The target is a DUF3853 family protein from Bacteroidales.

Target sequence: MNIDELKQKPVAMMTGEELSFLIDSRMATWATEIASLSQRRIYYGIEGIAQIFGCSVPTANRIKKSGVIDDAITQIDRQIVIDGNLALELAKKAGTIKVKGDNKAHEV

Starting binder sequence: SSEKKLELIKELARPFEIFAKYMNKKKKKVVKKMEEKAEGTEEAVRELFKYLDDFEEYFDEMLEKIKKED

Here is the predicted structure of the unmutated complex.
Amino acid sequence: MNIDELKQKPVAMMTGEELSFLIDSRMATWATEIASLSQRRIYYGIEGIAQIFGCSVPTANRIKKSGVIDDAITQIDRQIVIDGNLALELAKKAGTIKVKGDNKAHEV
Amino acid sequence: SSEKKLELIKELARPFEIFAKYMNKKKKKVVKKMEEKAEGTEEAVRELFKYLDDFEEYFDEMLEKIKKED
Repeated sequence: MNIDELKQKPVAMMTGEELSFLIDSRMATWATEIASLSQRRIYYGIEGIAQIFGCSVPTANRIKKSGVIDDAITQIDRQIVIDGNLALELAKKAGTIKVKGDNKAHEV
Repeated sequence: SSEKKLELIKELARPFEIFAKYMNKKKKKVVKKMEEKAEGTEEAVRELFKYLDDFEEYFDEMLEKIKKED
């Protein structure tokens, strides 16, 4: 059963099974997209920072303590919530702007 | 900002839960009308699609706002 075909089908020719499939499929797509927004764009806790940067938890703690990504962090009760894209951008601006012109690399 | 983005995601997820419950109930009633070949079935199906289209517009608008916060 093809969603694109069902969208073009005249209402008078549609069965209850086809109607259910179309509605269920569209709503499932929306549910999946909402869940993806929460997971891919929203990370939680220090472990979330470690996932964003591909590093250990101790390293993630040092990154958070540095303050470089503070604008990407929201405190909600006992948990921090991190915007992954913004966190990466902030770290890039703070840590990599000079690296291109300086091979000694101020790595931390 | 991360706070604004999280708020926008909640403003999409919460109405979606409400919409989904309503649509599931409405869908079952319309499917029953179709099985019974009741009068007014075509109008009921078109009304259901209007609800679906209206939510899609809201969904797309909110998704655009969320993407702007990236």

All structures and outcomes here are computed predictions, not measurements.

## Round 1: Positions 24 and 59

What happens when the binder gets glutamine in place of Asn24 and methionine in place of Phe59? Asn24 only grazes target Asp24 and Met27, while Phe59 rests against target Trp30, Glu33 and Ile34.

Predicted binding is reduced, so the starting design remains the parent sequence. Gln24 hydrogen-bonds to target Asp24, but Met59 loses Glu33, and binder Phe19, Leu52 and Phe55 slip off target Trp30. Disturbed packing around that tryptophan may be the cost.

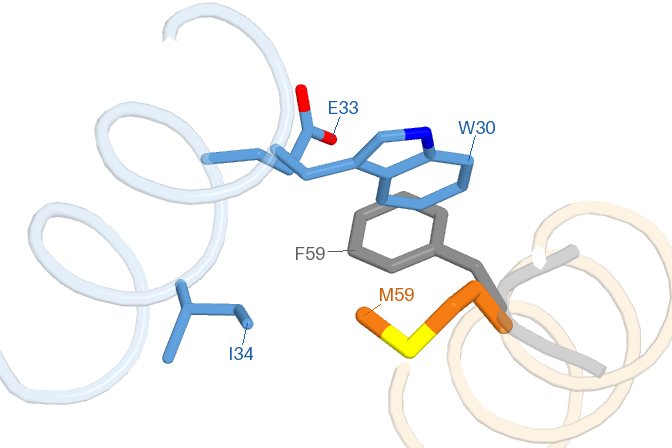
Methionine in place of Phe59 beside target Trp30, Glu33 and Ile34, with the old side chain gray, the new one orange and target residues blue. These views use one predicted model apiece and draw its polar contacts as dashes; a bond that most other predictions lack is treated as absent in the text.

## Round 2: Positions 17 and 49

How about phenylalanine in place of Glu17 and leucine in place of Phe49? Glu17 has no lasting hold on the target; Phe49 touches its Val11, Met14, Leu19 and Leu22.

The result is a predicted gain, and both mutations enter the parent sequence. Leu49 keeps only Leu19, but Phe17 reaches a new patch: target Ile42, Thr74, Val81, Ile82 and Asp83. Covering this largely hydrophobic surface probably outweighs the lost contacts.

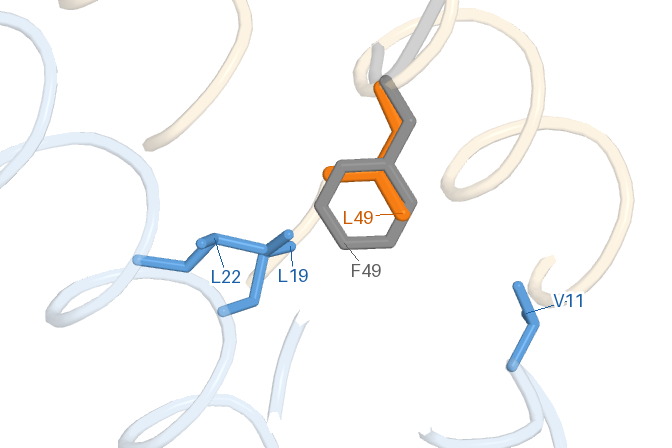
Leucine in place of Phe49 near target Val11, Leu19 and Leu22, with the old binder laid onto the new pose.

## Round 3: Positions 23 and 52

What does the binder make of leucine in place of Met23 and tyrosine in place of Leu52? Met23 meets target Ile23 and Met27, and Leu52 meets target Ile23, Arg26 and Trp30.

The variant is less likely to bind, by the model, and is dropped. Both residues keep their partners, and Tyr52 adds a hydrogen bond to Arg26. However, binder Ala13, Phe16 and Lys21 lose contacts, hinting at a shifted fit.

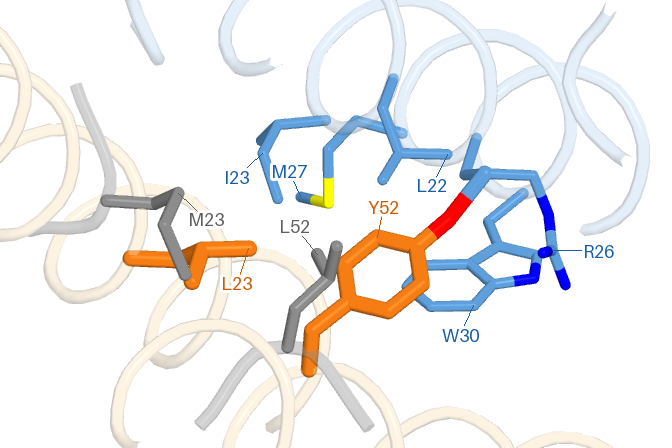
Tyrosine in place of Leu52 and leucine in place of Met23, near target Ile23, Arg26, Met27 and Trp30.

## Round 4: Positions 12, 16 and 21

What follows from tryptophan in place of Leu12, isoleucine in place of Phe16 and tyrosine in place of Lys21? Leu12 touches target Ile34, and Phe16 sits among target Met27, Trp30, Ala31, Ile34 and Ile76. Lys21 touches target Asp71 and hydrogen-bonds to the backbone of Asp70 and Ile73.

The predicted loss is large, and the parent sequence stands. The model cannot place this binder reliably, so no new contacts are available to single out a cause.

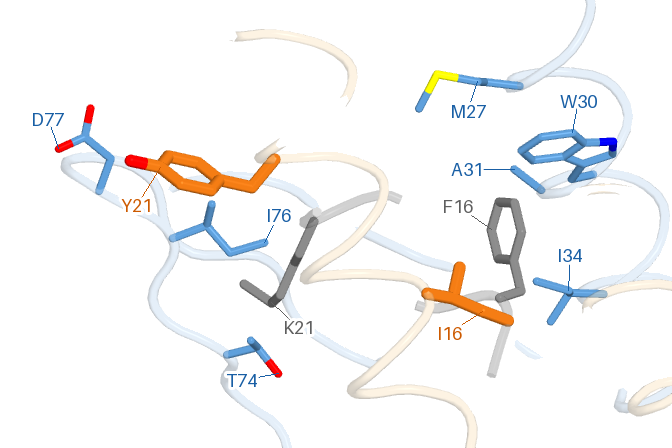
Tyrosine in place of Lys21 and isoleucine in place of Phe16, with target Met27, Trp30, Ile34 and Ile76.

## Round 5: Position 59

What does histidine in place of Phe59 do alone? The binder's phenylalanine lies against target Trp30, Glu33 and Ile34.

Predicted binding is essentially unchanged, and Phe59 stays. Histidine keeps Trp30, loses Ile34 and hydrogen-bonds to Glu33. Its flat, polar ring seems to trade some packing for a bond of similar worth.

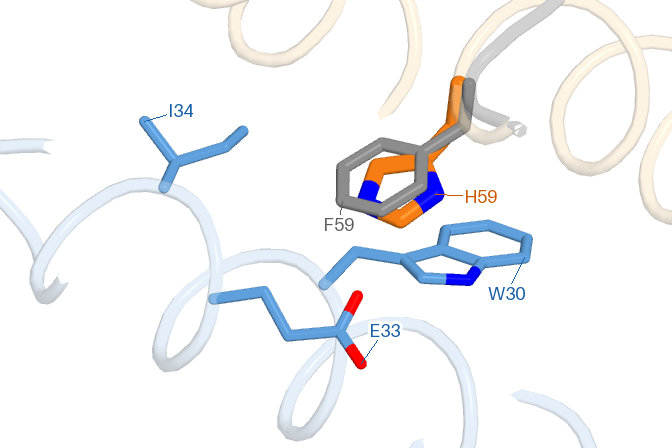
Histidine in place of Phe59, beside target Trp30, Glu33 and Ile34.

## Round 6: Positions 12, 16 and 21

How does the binder fare with arginine in place of both Leu12 and Lys21, and tryptophan in place of Phe16? Leu12 and Phe16 share target Ile34, while Lys21 bonds to the target backbone at Asp70 and Ile73.

Predicted binding is sharply reduced, and none is kept. Trp16 adds target Thr74 and Val81, and Arg21 forms a salt bridge with Asp71, but Arg12 finds no stable partner. Losing leucine's hydrophobic contact may matter, as may crowding by tryptophan.

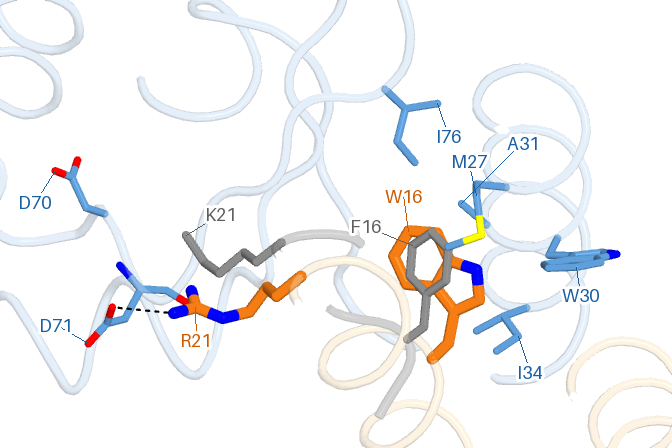
Tryptophan in place of Phe16 and arginine in place of Lys21, with target Trp30, Ile34, Asp70 and Asp71.

## Round 7: Position 53

What comes of tryptophan in place of Asp53, a binder residue that forms a salt bridge with target Arg26?

The prediction hardly moves, so Asp53 remains. Trp53 lies against target Lys7, Leu22 and Arg26, and this broader contact apparently just offsets the lost charge pair.

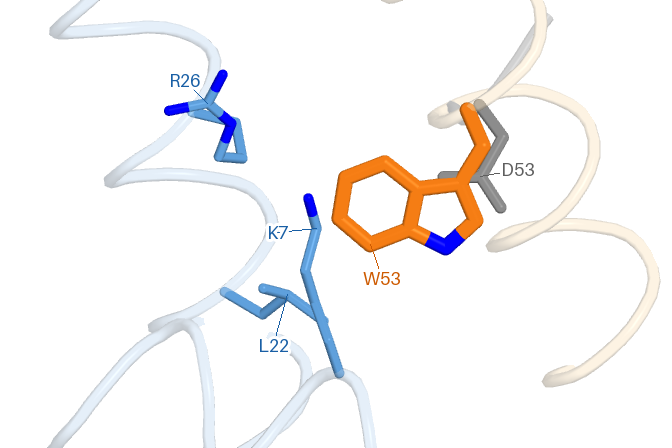
Tryptophan in place of Asp53, near target Lys7, Leu22 and Arg26.

## Round 8: Positions 12 and 59

What if the binder takes lysine in place of Leu12 and threonine in place of Phe59? Both original residues touch target Ile34, and Phe59 also meets Trp30 and Glu33.

A large predicted loss leaves the parent sequence as it was. Lys12 makes no consistent contact, and Thr59 only brushes Trp30. Stripping two hydrophobic side chains from around Ile34 is the likely problem.

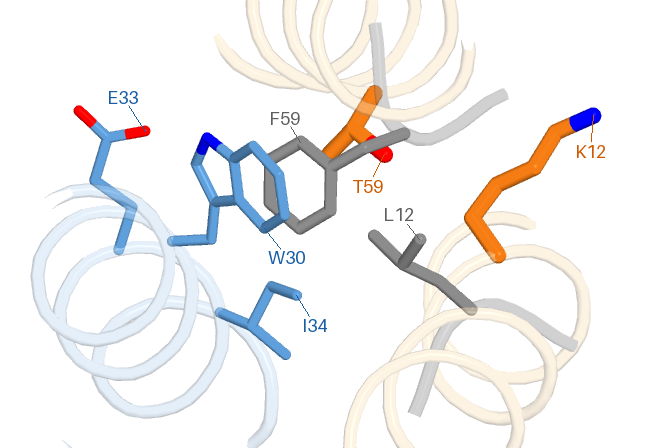
Threonine in place of Phe59 and lysine in place of Leu12, by target Trp30, Glu33 and Ile34.

## Round 9: Position 10

What is the effect of glutamate in place of Lys10? This binder lysine just skims target Arg41.

Predicted binding is improved, and Glu10 joins the parent sequence. It forms a salt bridge with Arg41 and a hydrogen bond to target Asn85. Putting a negative charge beside the arginine, where a positive one stood, plausibly explains the gain.

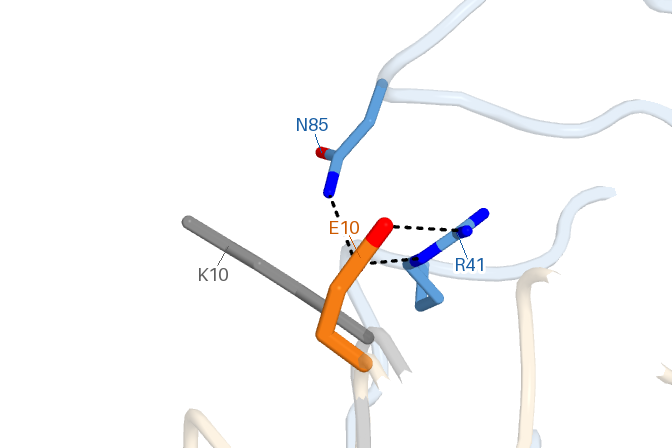
Glutamate in place of Lys10, with target Arg41 and Asn85.

## Round 10: Positions 20, 27 and 55

What about glutamine in place of both Ala20 and Phe55, with histidine in place of Lys27? Ala20 lightly touches target Met27, Thr74 and Ile76, and Phe55 leans on target Trp30. Lys27 lies along target Ser20 and Ile23 and pairs with Asp24.

This binder is far less likely to bind, by the model, and is set aside. Its position on the target is too uncertain to read contacts from, though losing a charge pair and an aromatic contact could both contribute.

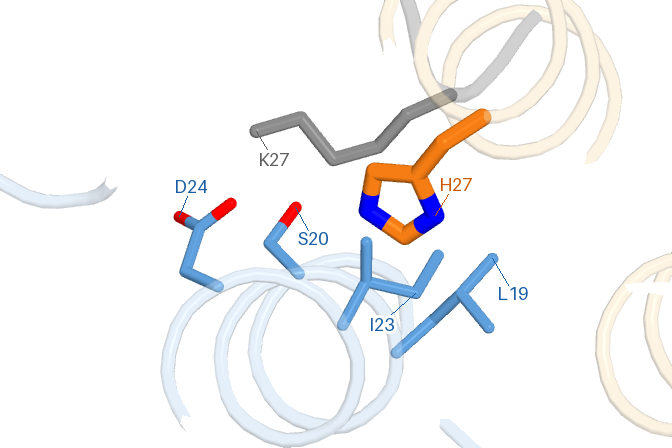
Histidine in place of Lys27 near target Ser20, Ile23 and Asp24, with the variant laid onto the earlier design's pose.

## Round 11: Positions 20 and 45

Where do phenylalanine in place of Ala20 and glutamate in place of Val45 lead? Ala20 grazes target Met27, Thr74 and Ile76; Val45 touches target Val11 and Leu19.

They bring a predicted loss and are discarded. Phe20 presses against the residues alanine grazed, while Glu45 keeps valine's partners. A charge against hydrophobic Val11 and Leu19 may be costly, or the ring may be too bulky.

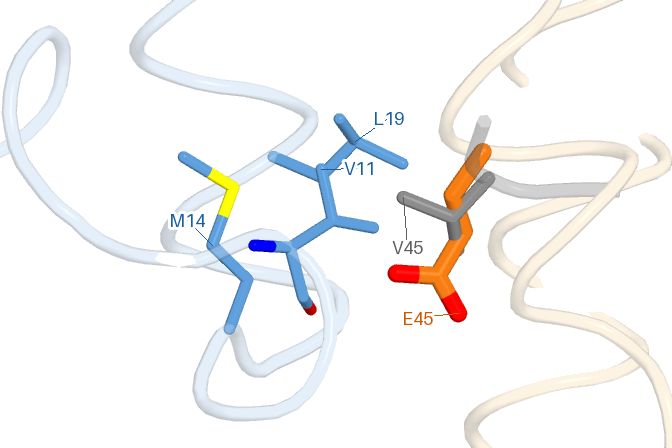
Glutamate in place of Val45, near target Val11, Met14 and Leu19.

## Round 12: Positions 21, 46 and 59

How do glutamate in place of Lys21, alanine in place of Arg46 and methionine in place of Phe59 combine? Lys21 now bonds to the target backbone at Asp71 and Ile73. Arg46 touches target Val11, and Phe59 meets target Trp30, Glu33 and Ile34.

Predicted binding is reduced, so the parent sequence holds. Glu21 loses the backbone bonds, Ala46 scarcely reaches Val11, and Met59 again loses Glu33. Glutamate cannot donate hydrogen bonds as lysine does, which may be part of the reason.

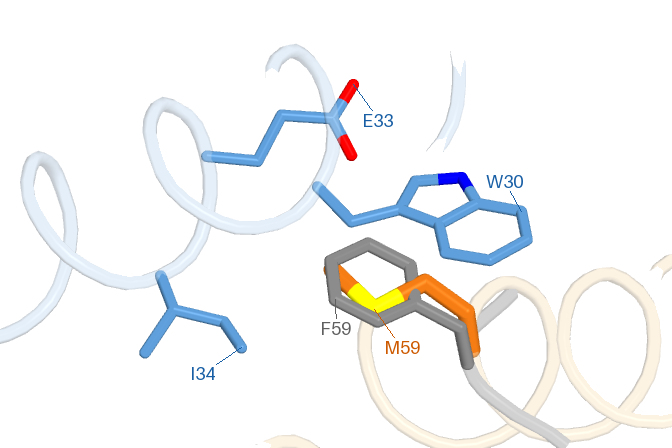
Methionine in place of Phe59, next to target Trp30, Glu33 and Ile34.

## Round 13: Positions 24 and 48

What changes with glutamine in place of Asn24 and histidine in place of Leu48? Asn24 now hydrogen-bonds to the backbone of target Gln75, and Leu48 touches target Ile23.

Predicted binding stays about level, and neither is adopted. Both contacts survive, and Gln24 adds target Asp24 and Met27. Losses at binder Phe19, Met23 and Leu63 may cancel these additions.

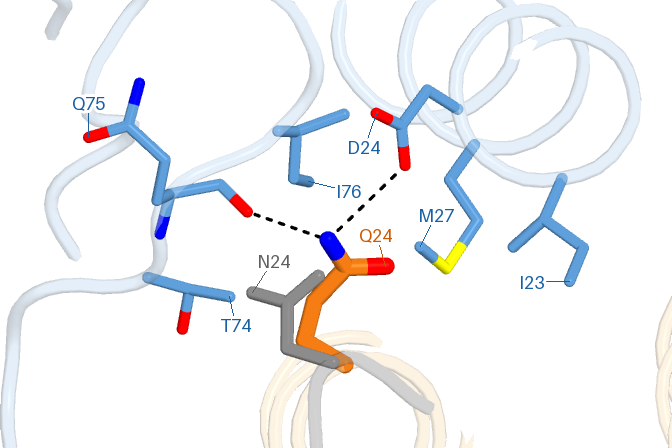
Glutamine in place of Asn24, near target Asp24, Met27 and Gln75.

## Round 14: Positions 20 and 48

What do valine in place of Ala20 and alanine in place of Leu48 do together? Ala20 only just reaches target Met27, Thr74 and Ile76, while Leu48 rests on target Ile23.

The binder is more likely to bind, by the model, and becomes the parent sequence. Val20 settles against alanine's neighbours, while Ala48 lets go of the target. Valine probably fills a small gap, although it is not tested alone.

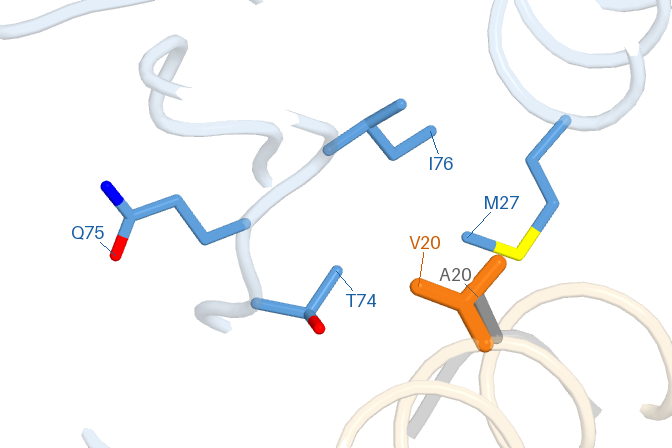
Valine in place of Ala20, among target Met27, Thr74, Gln75 and Ile76.

## Round 15: Positions 17 and 20

What results from lysine in place of Phe17 and alanine in place of Val20? Phe17 covers the target patch around Ile42 and Val81, and Val20 meets target Met27, Thr74 and Ile76.

There is a predicted loss, so Phe17 and Val20 stay. Lys17 leaves the patch, Ala20 merely grazes Met27, and binder Glu10 loses its salt bridge. This supports the idea that hydrophobic side chains anchor this region.

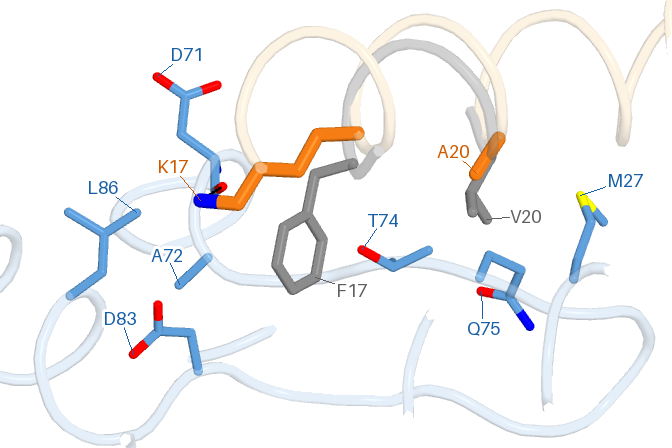
Lysine in place of Phe17 and alanine in place of Val20, with target Met27, Thr74 and Asp83.

## Round 16: Positions 16 and 52

How does the model treat leucine in place of Phe16 and tryptophan in place of Leu52? Phe16 now touches target Trp30, Ala31, Ile34 and Ile42; Leu52 touches target Ile23, Arg26 and Trp30.

Predicted binding drops, and the pair is left behind. Leu16 loses Ile42. Trp52 adds target Lys7, but binder Val45 and Leu63 lose contacts. As in round 3, a large ring at 52 may upset the fit, though neither round isolates it.

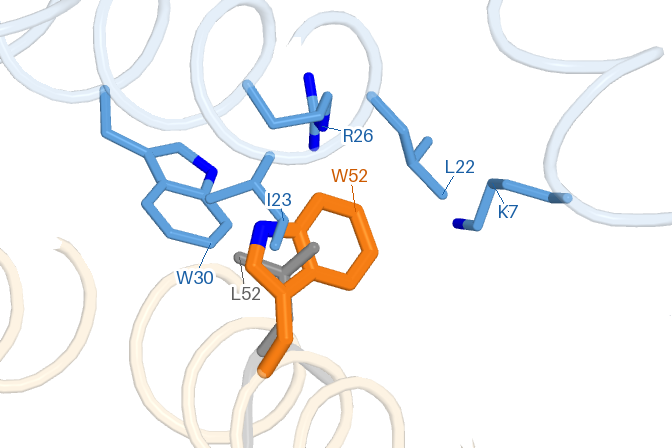
Tryptophan in place of Leu52, near target Lys7, Ile23, Arg26 and Trp30.

## Round 17: Positions 13, 45 and 67

What happens with serine in place of Ala13, alanine in place of Val45 and histidine in place of Lys67? Ala13 touches target Arg41, Val45 touches target Val11 and Leu19, and Lys67 has no regular partner.

The three give a predicted gain and are carried forward. Ser13 keeps its contact with Arg41 and adds a hydrogen bond, while Ala45 and His67 only brush target Val11 and Leu37, respectively. The new bond is a plausible contributor, but credit cannot be divided.

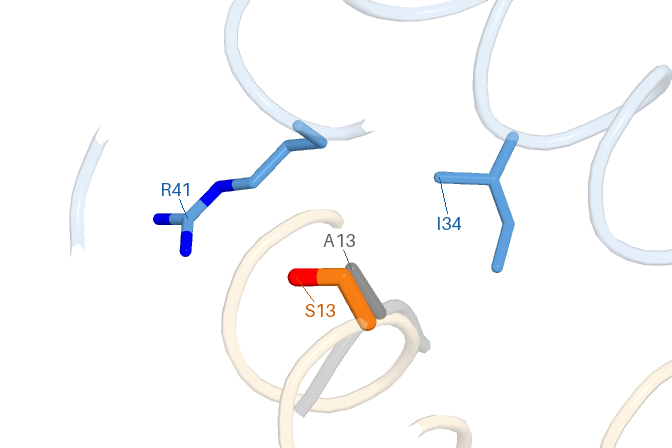
Serine in place of Ala13, with target Ile34 and Arg41.

## Round 18: Positions 10, 46 and 59

What about glutamine in place of Glu10, lysine in place of Arg46 and arginine in place of Phe59? Glu10 pairs with target Arg41, Arg46 touches target Val11, and Phe59 meets target Trp30, Glu33 and Ile34.

Predicted binding falls steeply, and the parent sequence is retained. Neutral Gln10 loses Arg41, Lys46 keeps Val11, and Arg59 gives up Ile34 while forming a salt bridge with Glu33. That bridge apparently cannot repay the loss of both Glu10's charge and the ring at 59.

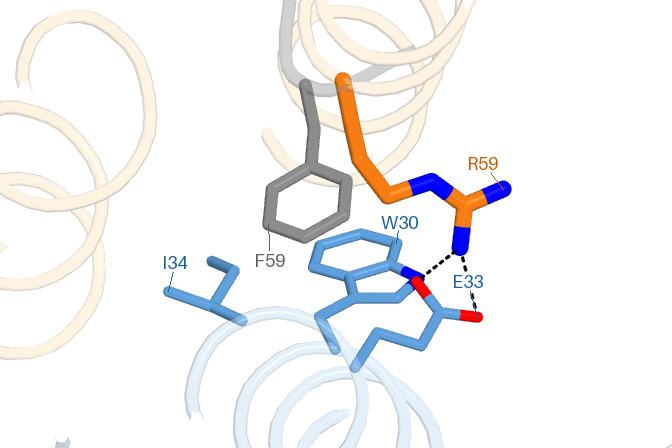
Arginine in place of Phe59, beside target Trp30, Glu33 and Ile34.

## Round 19: Position 14

What does lysine in place of Arg14 do? This binder arginine sits close to target Arg41, another positive charge.

The outcome is a predicted loss, so Arg14 stays. Lys14 makes only faint contact with Arg41, and binder Lys21 loses its bond to the backbone of target Asp70. These contacts do not clearly explain the result.

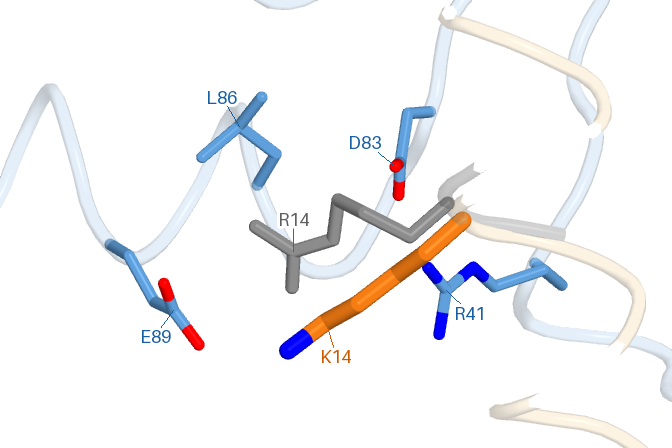
Lysine in place of Arg14, near target Arg41, Asp83, Leu86 and Glu89.

## What this target wants

The best design comes from round 17. It carries Glu10, Ser13, Phe17, Val20, Ala45, Ala48, Leu49 and His67, and its confidently modelled interface shows a large predicted gain over the start.

Final binder sequence: SSEKKLELIEELSRPFFIFVKYMNKKKKKVVKKMEEKAEGTEEAAREALKYLDDFEEYFDEMLEKIHKED

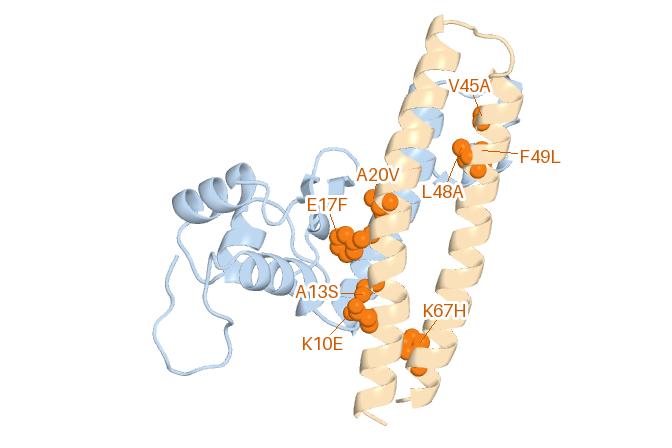
The whole final complex, with the target pale blue, the binder pale orange and side chains that differ from the start as orange spheres.

The predictions favor hydrophobic cover for target Trp30 and Ile34, supplied by binder Leu12, Phe16, Phe19, Leu52, Phe55 and Phe59, with histidine also tolerated at 59. They favor extending that cover with Phe17 against target Ile42 and Val81, and compact Val20 against target Met27, Thr74 and Ile76. Smaller side chains appear acceptable at binder positions 45, 48 and 49.

Among polar contacts, they favor a negative charge at binder position 10, and possibly serine at 13, facing target Arg41. The best design also keeps Arg14, Lys21 bonded to the target backbone, and salt bridges from Lys27 and Glu56 to target Asp24 and Arg26.

The predictions disfavor lysine at binder position 14. From combined mutations, and so less certainly, they also warn against replacing Leu12 or Phe16, putting charges at 17 or 45, large rings at 20 or 52, and losing the ring at 59. A new hydrogen bond or salt bridge seldom brings a predicted gain when the surrounding packing suffers.